# Fitting a nanobody around a glutamate

A glutamate on a loop of the target sits at the centre of this binding site, within reach of all three of the nanobody's binding loops, or CDRs. Basic residues flank it, and a largely nonpolar surface lies nearby. The target is a transposase IS66 zinc-finger binding domain-containing protein from Phyllobacteriaceae.

Target sequence: MHAHNAGQVARVSCGHCNIKRFYKPLELREVIGNVTIERVRAKVRCEKCGRKESMSAELFHPVGQELVAIRFRRLVEIRWERRVIWRDES

Starting nanobody: QVQLQESGGGSVQAGGSLKLSCAASGRGVNIIGMGWFRQAPGQDREFVATIYWLGNTDYADSVKGRFTISRDNAKNTGYLQMNSLKPEDTAVYYCAANDEPFTLDGYRYNYWGQGTQVTVSS

Folding the sequences together gives this model.
């Protein structure tokens, strides 16, 4: 997912549960990787219902009242588990 | 901060039953998705069951028909009823939960309990 325009917002929705969440595209990319917005819906799960077919995602450019009304889900931390892997020298 | 506390583990003979509980606590706690996992000695942690906030469930093939996951949303508590237990069900059972309406692939649960031992003898 490449959001080249400053100010674009990713909206993820569950149509069944009528839930919407807003993300900054670069923060979302840090979690799910560099995918198109169309493929984002396949990487997100609604924890209320679990129906993947109800998921949708889009990029939009908020204007006017949208700019002040949107509340983002903000990425706080990504944690990595240490794994130690050994192999014999070939 | 959300804390998960499992209870109900113990020892039982094959064919017996146990019911595990997982209580979530913390200021402003609002658990959305819940699940159970288990880990036997020398094995990777394995999925057992999950329940969505609205009640949909999913189970590992190895436990279908024998285990039932349920929840009480008002109490932020989940349950795992385990019937017809077999020695291969012996493991430490972990409760897992999230407090997000949307979770991302591979990063579903961000809270984990300390685990409770279940031992099934022949």
């Amino acid at each position: 997912m490449h959001a080249h325009n400053a100010g674009q917002v990713a909206r993820v929705s569950c149509g069944h549960c009528n839930i919407k969440r807003f993300y900054k595209p670069l923060e979302l990319r840090e979690v799910i990787g560099n995918v198109t917005i169309e493929r984002v819906r396949a990487k997100v799960r609604c924890e209320k219902c679990g129906r993947k077919e109800s998921m949708s995602a889009e990029l939009f450019h908020p204007v006017g009242q949208e700019l002040v009304a949107i509340r983002f889900r903000r990425l706080v931390e990504i944690r990595w588990e240490r794994r130690v892997i050994w192999r014999d020298e070939s | 901060q959300v804390q998960l506390q499992e209870s109900g583990g113990g020892s039982v003979q094959a064919g017996g039953s146990l019911k595990l509980s997982c209580a979530a606590s913390g200021r402003g706690v609002n658990i959305i998705g819940m699940g159970w996992f288990r880990q036997a000695p020398g094995q990777d942690r394995e999925f057992v069951a999950t329940i969505y906030w609205l009640g949909n469930t999913d189970y590992a093939d190895s436990v279908k028909g024998r285990f039932t996951i349920s929840r009480d949303n008002a109490k932020n508590t989940g349950y795992l009823q385990m019937n017809s237990l077999k020695p291969e069900d012996t493991a430490v059972y972990y409760c897992a939960a999230n407090d997000e309406p949307f979770t991302l692939d591979g990063y579903r649960y961000n809270y984990w309990g300390q685990g409770t031992q279940v031992t099934v003898s022949s």

Every structure and outcome here is a computed prediction, and none comes from an experiment. Residues are numbered sequentially along each chain, without an antibody numbering scheme.

The central glutamate is target Glu47. The binder's CDR1 and CDR2 lie against its loop, while CDR3 pairs with the target's backbone and extends across the nonpolar surface. Each mutant is made from, and compared with, the working design, meaning the best nanobody so far.

## CDR3 along the target's backbone

What does histidine in place of Tyr107 do to binding? It is predicted to impair it severely. Tyr107, in CDR3, has no lasting contact with the target, yet the mutant cannot be placed on the target with confidence. The contacts do not explain this loss, and tyrosine stays.

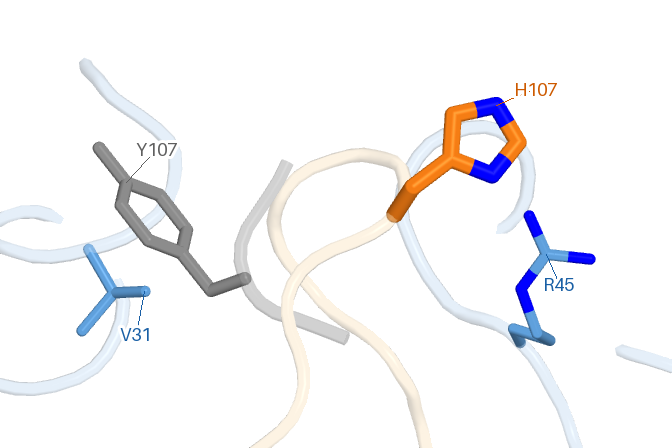
Histidine (orange) in place of Tyr107 (gray), with the mutant laid onto the earlier design's pose beside target Val31 and Arg45 (blue). In every panel, a dashed line is a polar contact in that particular model; only those that persist from model to model count as bonds in the text.

Is the effect of serine in place of Thr103 positive, negative or null? Roughly null, by prediction. Either residue pairs its backbone with target Arg45, and both touch and hydrogen-bond to target Glu47. Serine retains the hydroxyl, which suggests that threonine's extra methyl adds little. The working design keeps threonine.

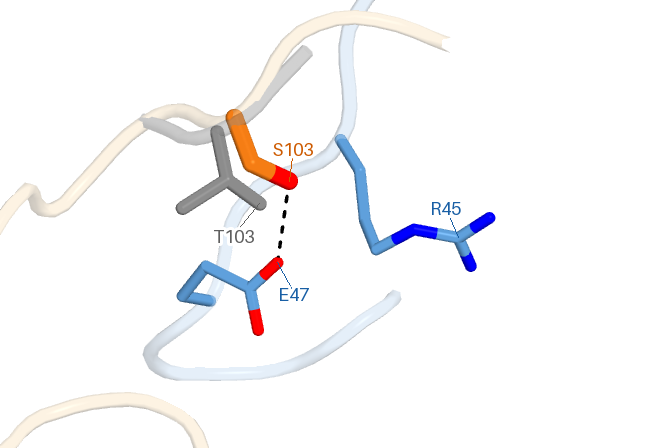
Serine in place of Thr103, with target Arg45 and Glu47.

Does valine in place of Pro101 tend to improve or spoil binding? It tends to improve it in the model. Proline rests against target Arg21, whereas valine meets target Ile19, and the backbone hydrogen bond to target Glu47 survives. A branched hydrocarbon plausibly suits the nonpolar isoleucine. This mutant becomes the working design.

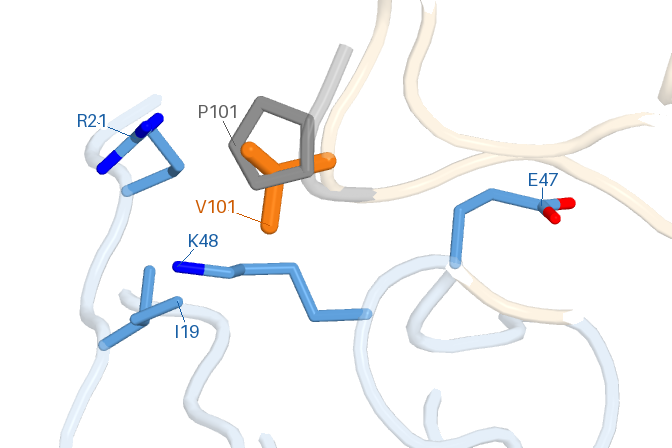
Valine in place of Pro101, with target Ile19, Arg21, Glu47 and Lys48.

## CDR1, CDR2 and the basic flanks

Which binds more strongly, the working design or a mutant with aspartate in place of Ile32 and glutamate in place of Tyr52? The working design, by a wide predicted margin. The binder's Ile32, in CDR1, lies against target Glu47 and Lys48. Its Tyr52, in CDR2, hydrogen-bonds to target Arg45 and covers the adjoining loop. The mutant finds no reliable placement. New acids so near Glu47 may be repelled, though neither mutation can be blamed alone.

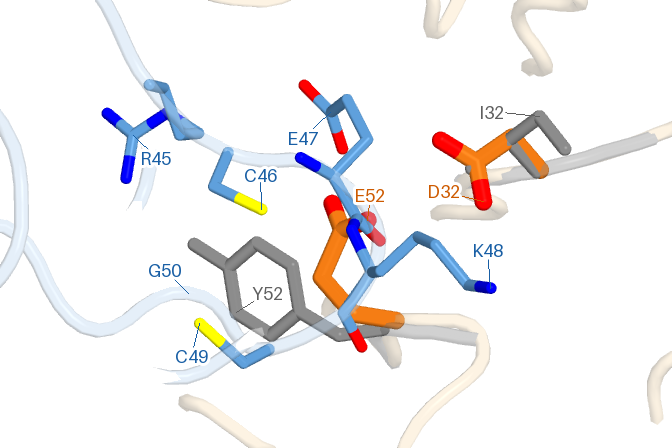
Aspartate in place of Ile32 and glutamate in place of Tyr52, laid onto the earlier design's pose beside target Arg45 through Gly50.

Does tyrosine in place of Trp53 leave binding unchanged? Yes, predicted binding is about the same. Both rings lean on target Lys48, and this CDR2 position keeps its backbone hydrogen bonds to target Glu47 and Lys48. The binder's Leu54 loses touch with target Cys49, at no evident cost. The smaller ring seems sufficient, but is not adopted.

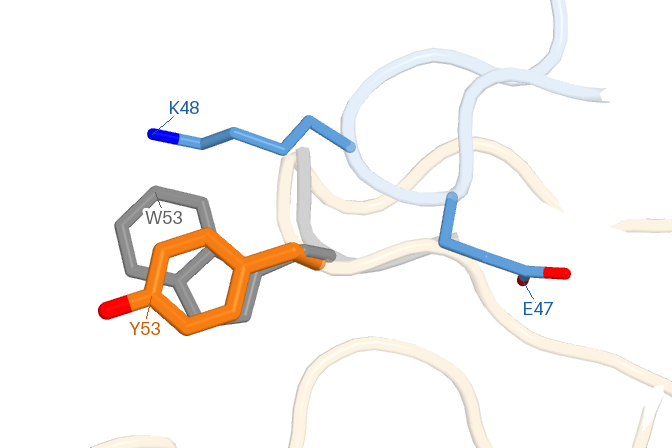
Tyrosine in place of Trp53, with target Glu47 and Lys48.

What happens to binding with proline in place of Leu54 and glutamate in place of Asp105? It is expected to fall sharply. Leu54 makes a backbone hydrogen bond to target Lys48. Asp105, in CDR3, makes one to target Lys43 and, in the working design, forms salt bridges with target Arg45 and Lys52. No dependable complex emerges for the mutant. Proline may distort the backbone pairing, or the longer acid may misplace its charge. Both are set aside.

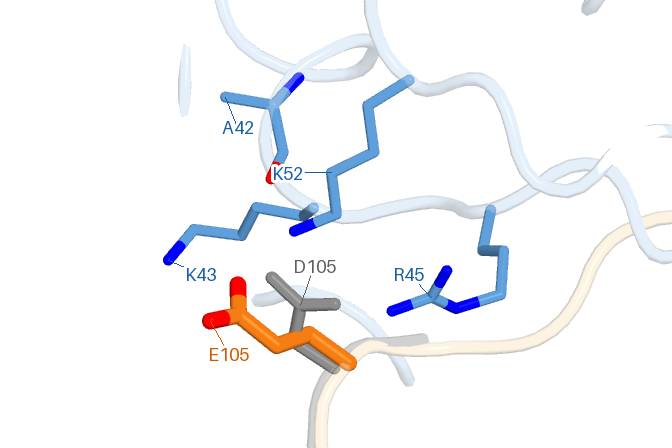
Glutamate in place of Asp105, with target Ala42, Lys43, Arg45 and Lys52.

## The aromatic side chains of CDR2 and CDR3

Is the effect of phenylalanine in place of Tyr109 positive, negative or null? The computed effect is about null. Neither residue at this CDR3 position keeps up any contact with the target, so removing the hydroxyl probably changes little at the interface. Tyrosine remains.

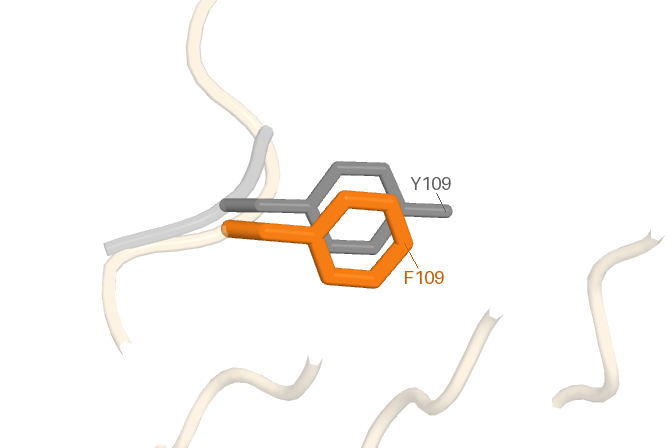
Phenylalanine in place of Tyr109, with no target residue close enough to be drawn.

Do asparagine in place of Tyr52 and valine in place of Phe102 tend to improve or spoil binding? They are predicted to spoil it badly. Phe102 nestles among target Val12, Ser13, Cys14, Ile19, Arg21, Val44, Cys46 and Met55, a mostly nonpolar pocket that valine would probably underfill. Asparagine likewise lacks the ring that Tyr52 spreads over target Arg45 and Glu47. The mutant has no trustworthy bound arrangement, and either loss could be responsible.

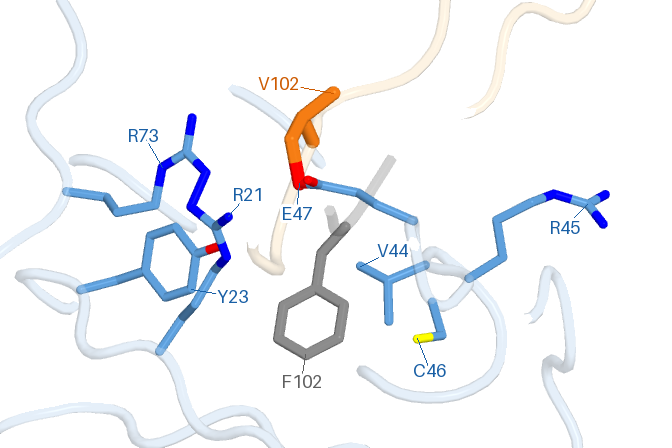
Valine in place of Phe102, with target residues including Arg21, Tyr23, Val44 and Cys46.

How does a mutant with proline in place of Phe102 and arginine in place of Thr103 rank against the working design? The working design is modelled to bind far more strongly. These mutations remove both the ring that fills the pocket and the hydroxyl beside target Glu47, and the mutant's position becomes uncertain. A rigid proline next to a bulky arginine could also upset the backbone pairing with target Arg45, but their effects cannot be separated.

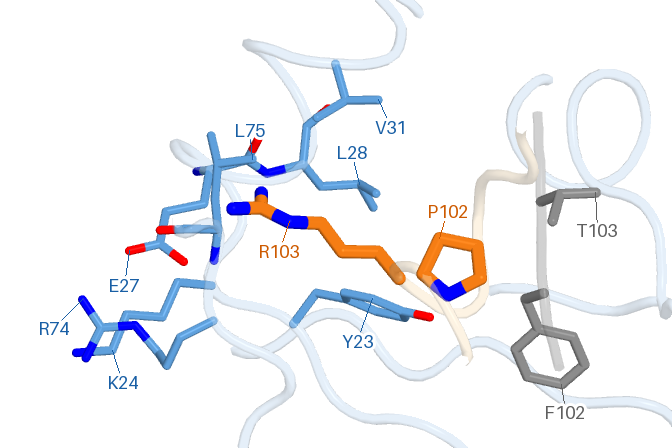
Proline in place of Phe102 and arginine in place of Thr103, laid onto the earlier design's pose near target residues including Tyr23, Glu27, Leu28 and Val31.

Does leucine in place of Tyr52 leave binding unchanged? No, predicted binding goes down. Leucine touches target Glu47, Lys48 and Cys49, but gives up tyrosine's contacts with target Gly50 and Arg45, including the hydrogen bond. Elsewhere, binder Trp53 loses its backbone bond to Lys48, while binder Leu104 gains contact with target Val44. Nonpolar bulk alone seems a poor substitute for a long ring tipped with a hydroxyl, and tyrosine stays.

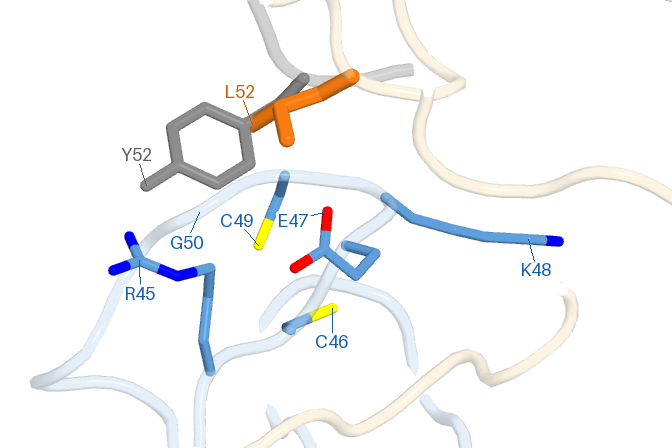
Leucine in place of Tyr52, with target Arg45 through Gly50.

## Polar contacts at target Arg73 and Glu47

What do asparagine in place of Tyr52 and valine in place of Glu100 do to binding? They greatly impair it in the model, which cannot settle on a complex. Glu100, in CDR3, forms a salt bridge with target Arg73 that valine cannot make, and asparagine may be too short to reach target Arg45 as tyrosine does. Because Tyr52 changes too, the worth of the salt bridge remains unknown.

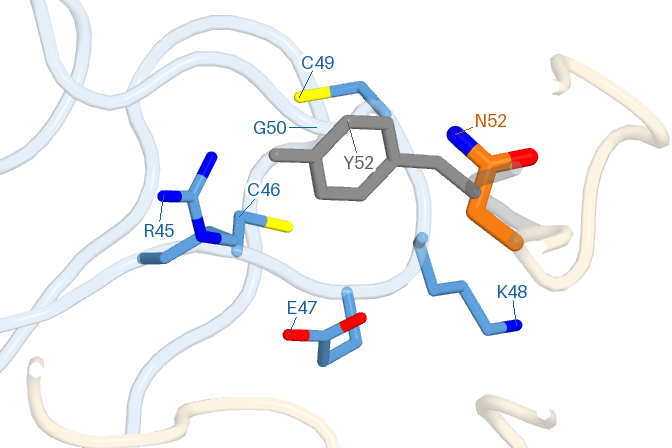
Asparagine in place of Tyr52, with target Arg45 through Gly50.

Is the effect of aspartate in place of Asn98 positive, negative or null? Strongly negative, by prediction. Asn98, in CDR3, touches target Glu47 and hydrogen-bonds to it, whereas the mutant has no convincing fit. Aspartate has nearly the same shape, but exchanges a hydrogen-bond donor for a negative charge. Repulsion from Glu47 is the likely cause, and asparagine is retained.

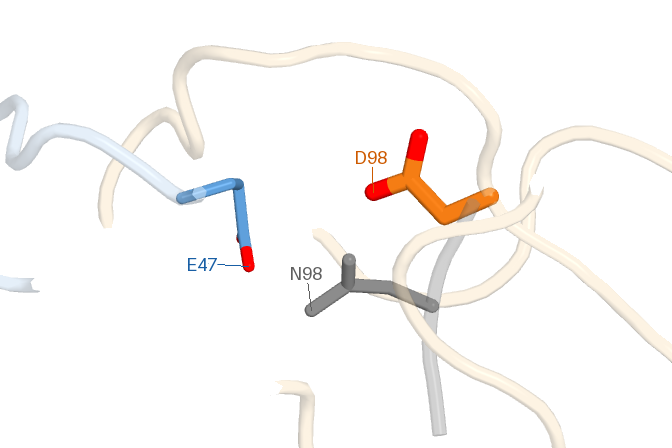
Aspartate in place of Asn98, with target Glu47.

## The target's helical patch and central loop

Do tryptophan in place of Ile32 and phenylalanine in place of Leu104 tend to improve or spoil binding? Together they are predicted to improve it. Tryptophan keeps isoleucine's contacts with target Glu47 and Lys48. In CDR3, leucine meets only Val31 and Ile32 of the target's helix, while phenylalanine also reaches target Tyr23, Leu28 and Val44.

Nearby, binder Tyr107 now touches target Val31, and binder Asp105 settles against target Lys43 while losing its salt bridge to target Arg45. Fuller coverage of the nonpolar patch is a plausible reason for the gain, but the larger ring in CDR1 may also contribute. Both mutations enter the working design.

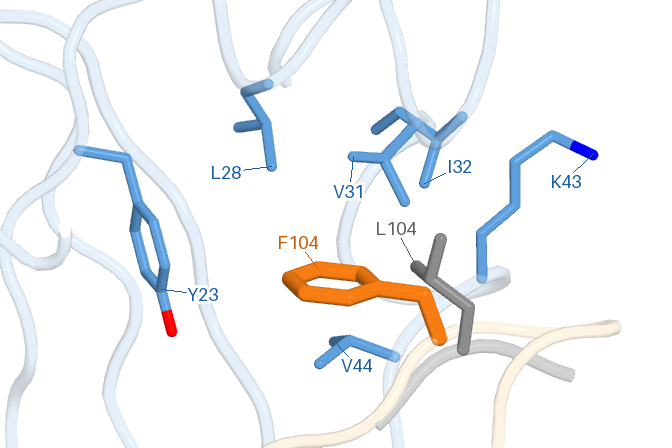
Phenylalanine in place of Leu104, with target Tyr23, Leu28, Val31, Ile32, Lys43 and Val44.

Which binds more strongly, this working design or a mutant with serine in place of Gly33? Neither, as they look equivalent in the model. Glycine, in CDR1, only grazes target Glu47. Serine sits against it and adds a hydrogen bond, but binder Arg108 loses its close packing with that glutamate. The changes may offset each other, and glycine stays.

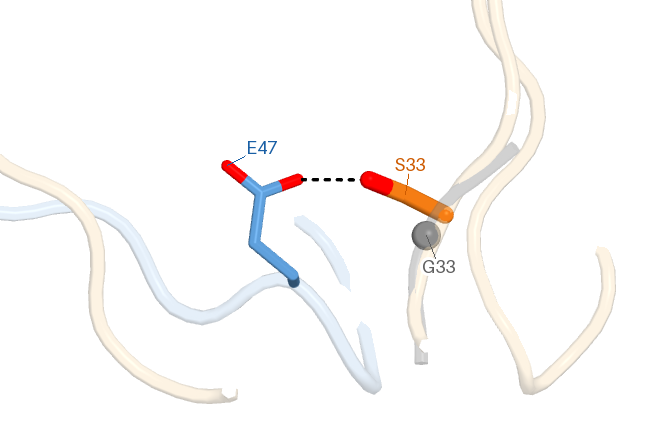
Serine in place of Gly33, with target Glu47.

Does glycine in place of Leu54 leave binding unchanged? Yes, computed binding hardly moves. Leucine's packing against target Lys48 and Cys49 disappears, as does the backbone bond from binder Trp53 to Lys48, but position 54 keeps its own backbone bond to that lysine. The side chain appears dispensable, though the working design retains it.

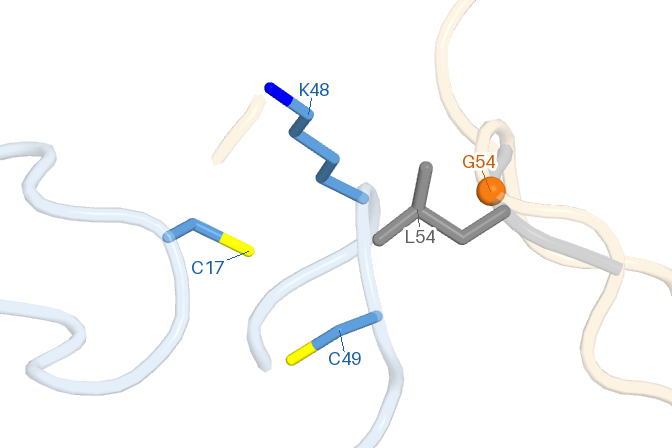
Glycine in place of Leu54, with target Cys17, Lys48 and Cys49.

What does glycine in place of Val101 do to binding? It is predicted to weaken it greatly. The backbone bond to target Glu47 persists, but valine by now lies against both Ile19 and Arg21 of the target, and glycine reaches neither. Valine and the original proline each offer hydrocarbon surface and restrain the backbone, so lost packing and a looser CDR3 may both matter. Valine is kept.

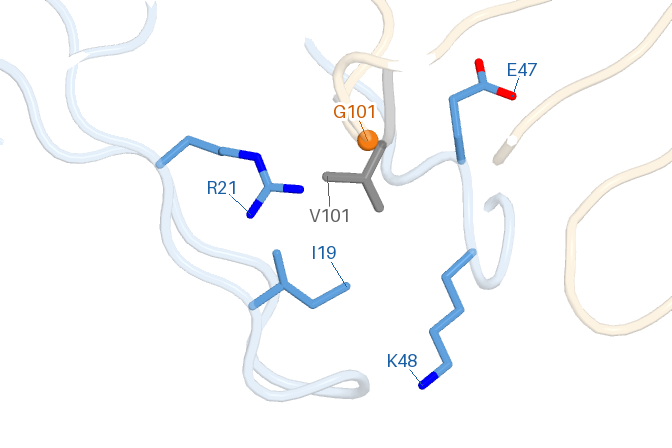
Glycine in place of Val101, with target Ile19, Arg21, Glu47 and Lys48.

## Around target Lys48 and Arg45

Is the effect of aspartate in place of Leu54 positive, negative or null? The predicted effect is essentially null. Like leucine, aspartate bonds through its backbone to target Lys48 and touches both that lysine and target Cys49. No salt bridge appears despite the opposite charges. As with glycine, the backbone seems to be what counts here, and leucine remains.

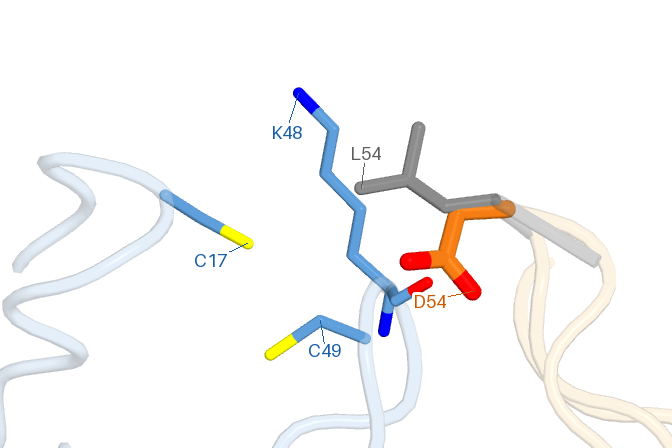
Aspartate in place of Leu54, with target Cys17, Lys48 and Cys49.

With Trp32 and Phe104 now in the binder, does tyrosine in place of Trp53 tend to improve or spoil binding? It seems to do neither in the model. The backbone bonds to target Glu47 and Lys48 hold, and either ring rests on the lysine, probably because both offer a flat face to its long side chain. Tryptophan stays.

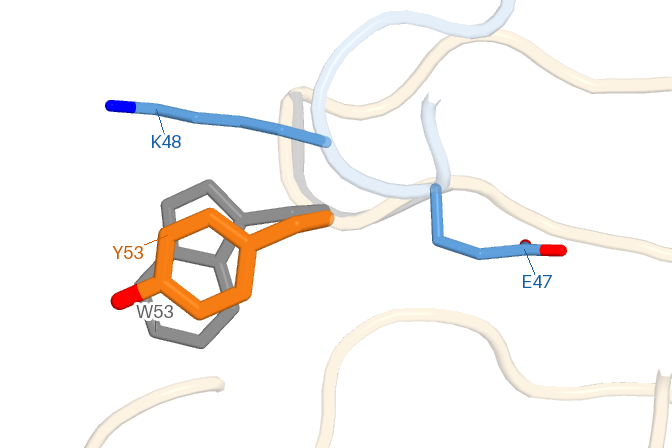
Tyrosine in place of Trp53, beside target Glu47 and Lys48.

How does a mutant with serine in place of Gly33 and arginine in place of Tyr107 rank against the working design? Their predicted binding is about equal. Serine again hydrogen-bonds to target Glu47. Arginine gives up tyrosine's contact with target Val31 and brings a positive charge near target Arg45, while binder Arg108 no longer lies against that residue. One repulsive pairing may simply replace another. Neither mutation is carried forward.

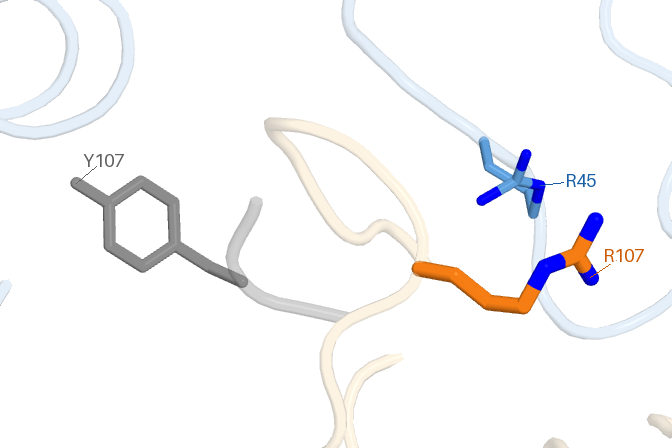
Arginine in place of Tyr107, with the earlier binder laid onto the new pose beside target Arg45.

## The whole interface

The best design overall has tryptophan in place of Ile32, valine in place of Pro101 and phenylalanine in place of Leu104. It is predicted to bind far better than the starting nanobody, with moderate confidence in the modelled interface.

Final sequence: QVQLQESGGGSVQAGGSLKLSCAASGRGVNIWGMGWFRQAPGQDREFVATIYWLGNTDYADSVKGRFTISRDNAKNTGYLQMNSLKPEDTAVYYCAANDEVFTFDGYRYNYWGQGTQVTVSS

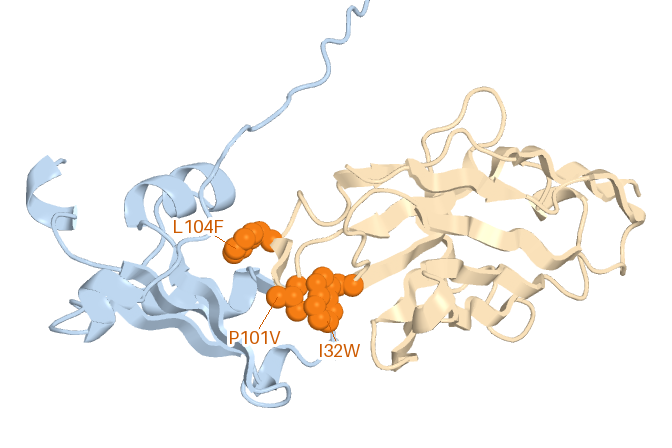
The whole final complex, with the target in pale blue, the binder in pale orange and the side chains that differ from the start as orange spheres.

What does this target want from a binder? The predictions favor a CDR3 that pairs its backbone with target Lys43, Arg45 and Glu47 while presenting nonpolar side chains. That means valine at binder position 101, an aromatic ring in the pocket at 102, and another against the helix at 104. The case for the rings is less direct, since Phe102 is only replaced alongside other mutations and Phe104 arrives together with Trp32.

Around target Glu47, the predictions favor neutral hydrogen-bond donors on the binder: an amide at 98 and a small hydroxyl side chain at 103. They also favor tyrosine at 52, covering the loop and reaching target Arg45. Binder positions 33, 53, 54 and 109 tolerate the replacements tried, without gaining from them. Position 107 needs more care, since histidine fares badly in the starting design while arginine is tolerated later alongside Ser33.

The changes to avoid are those that put acids next to target Glu47, shrink the binder's Tyr52 or Phe102, or strip the side chain from its position 101.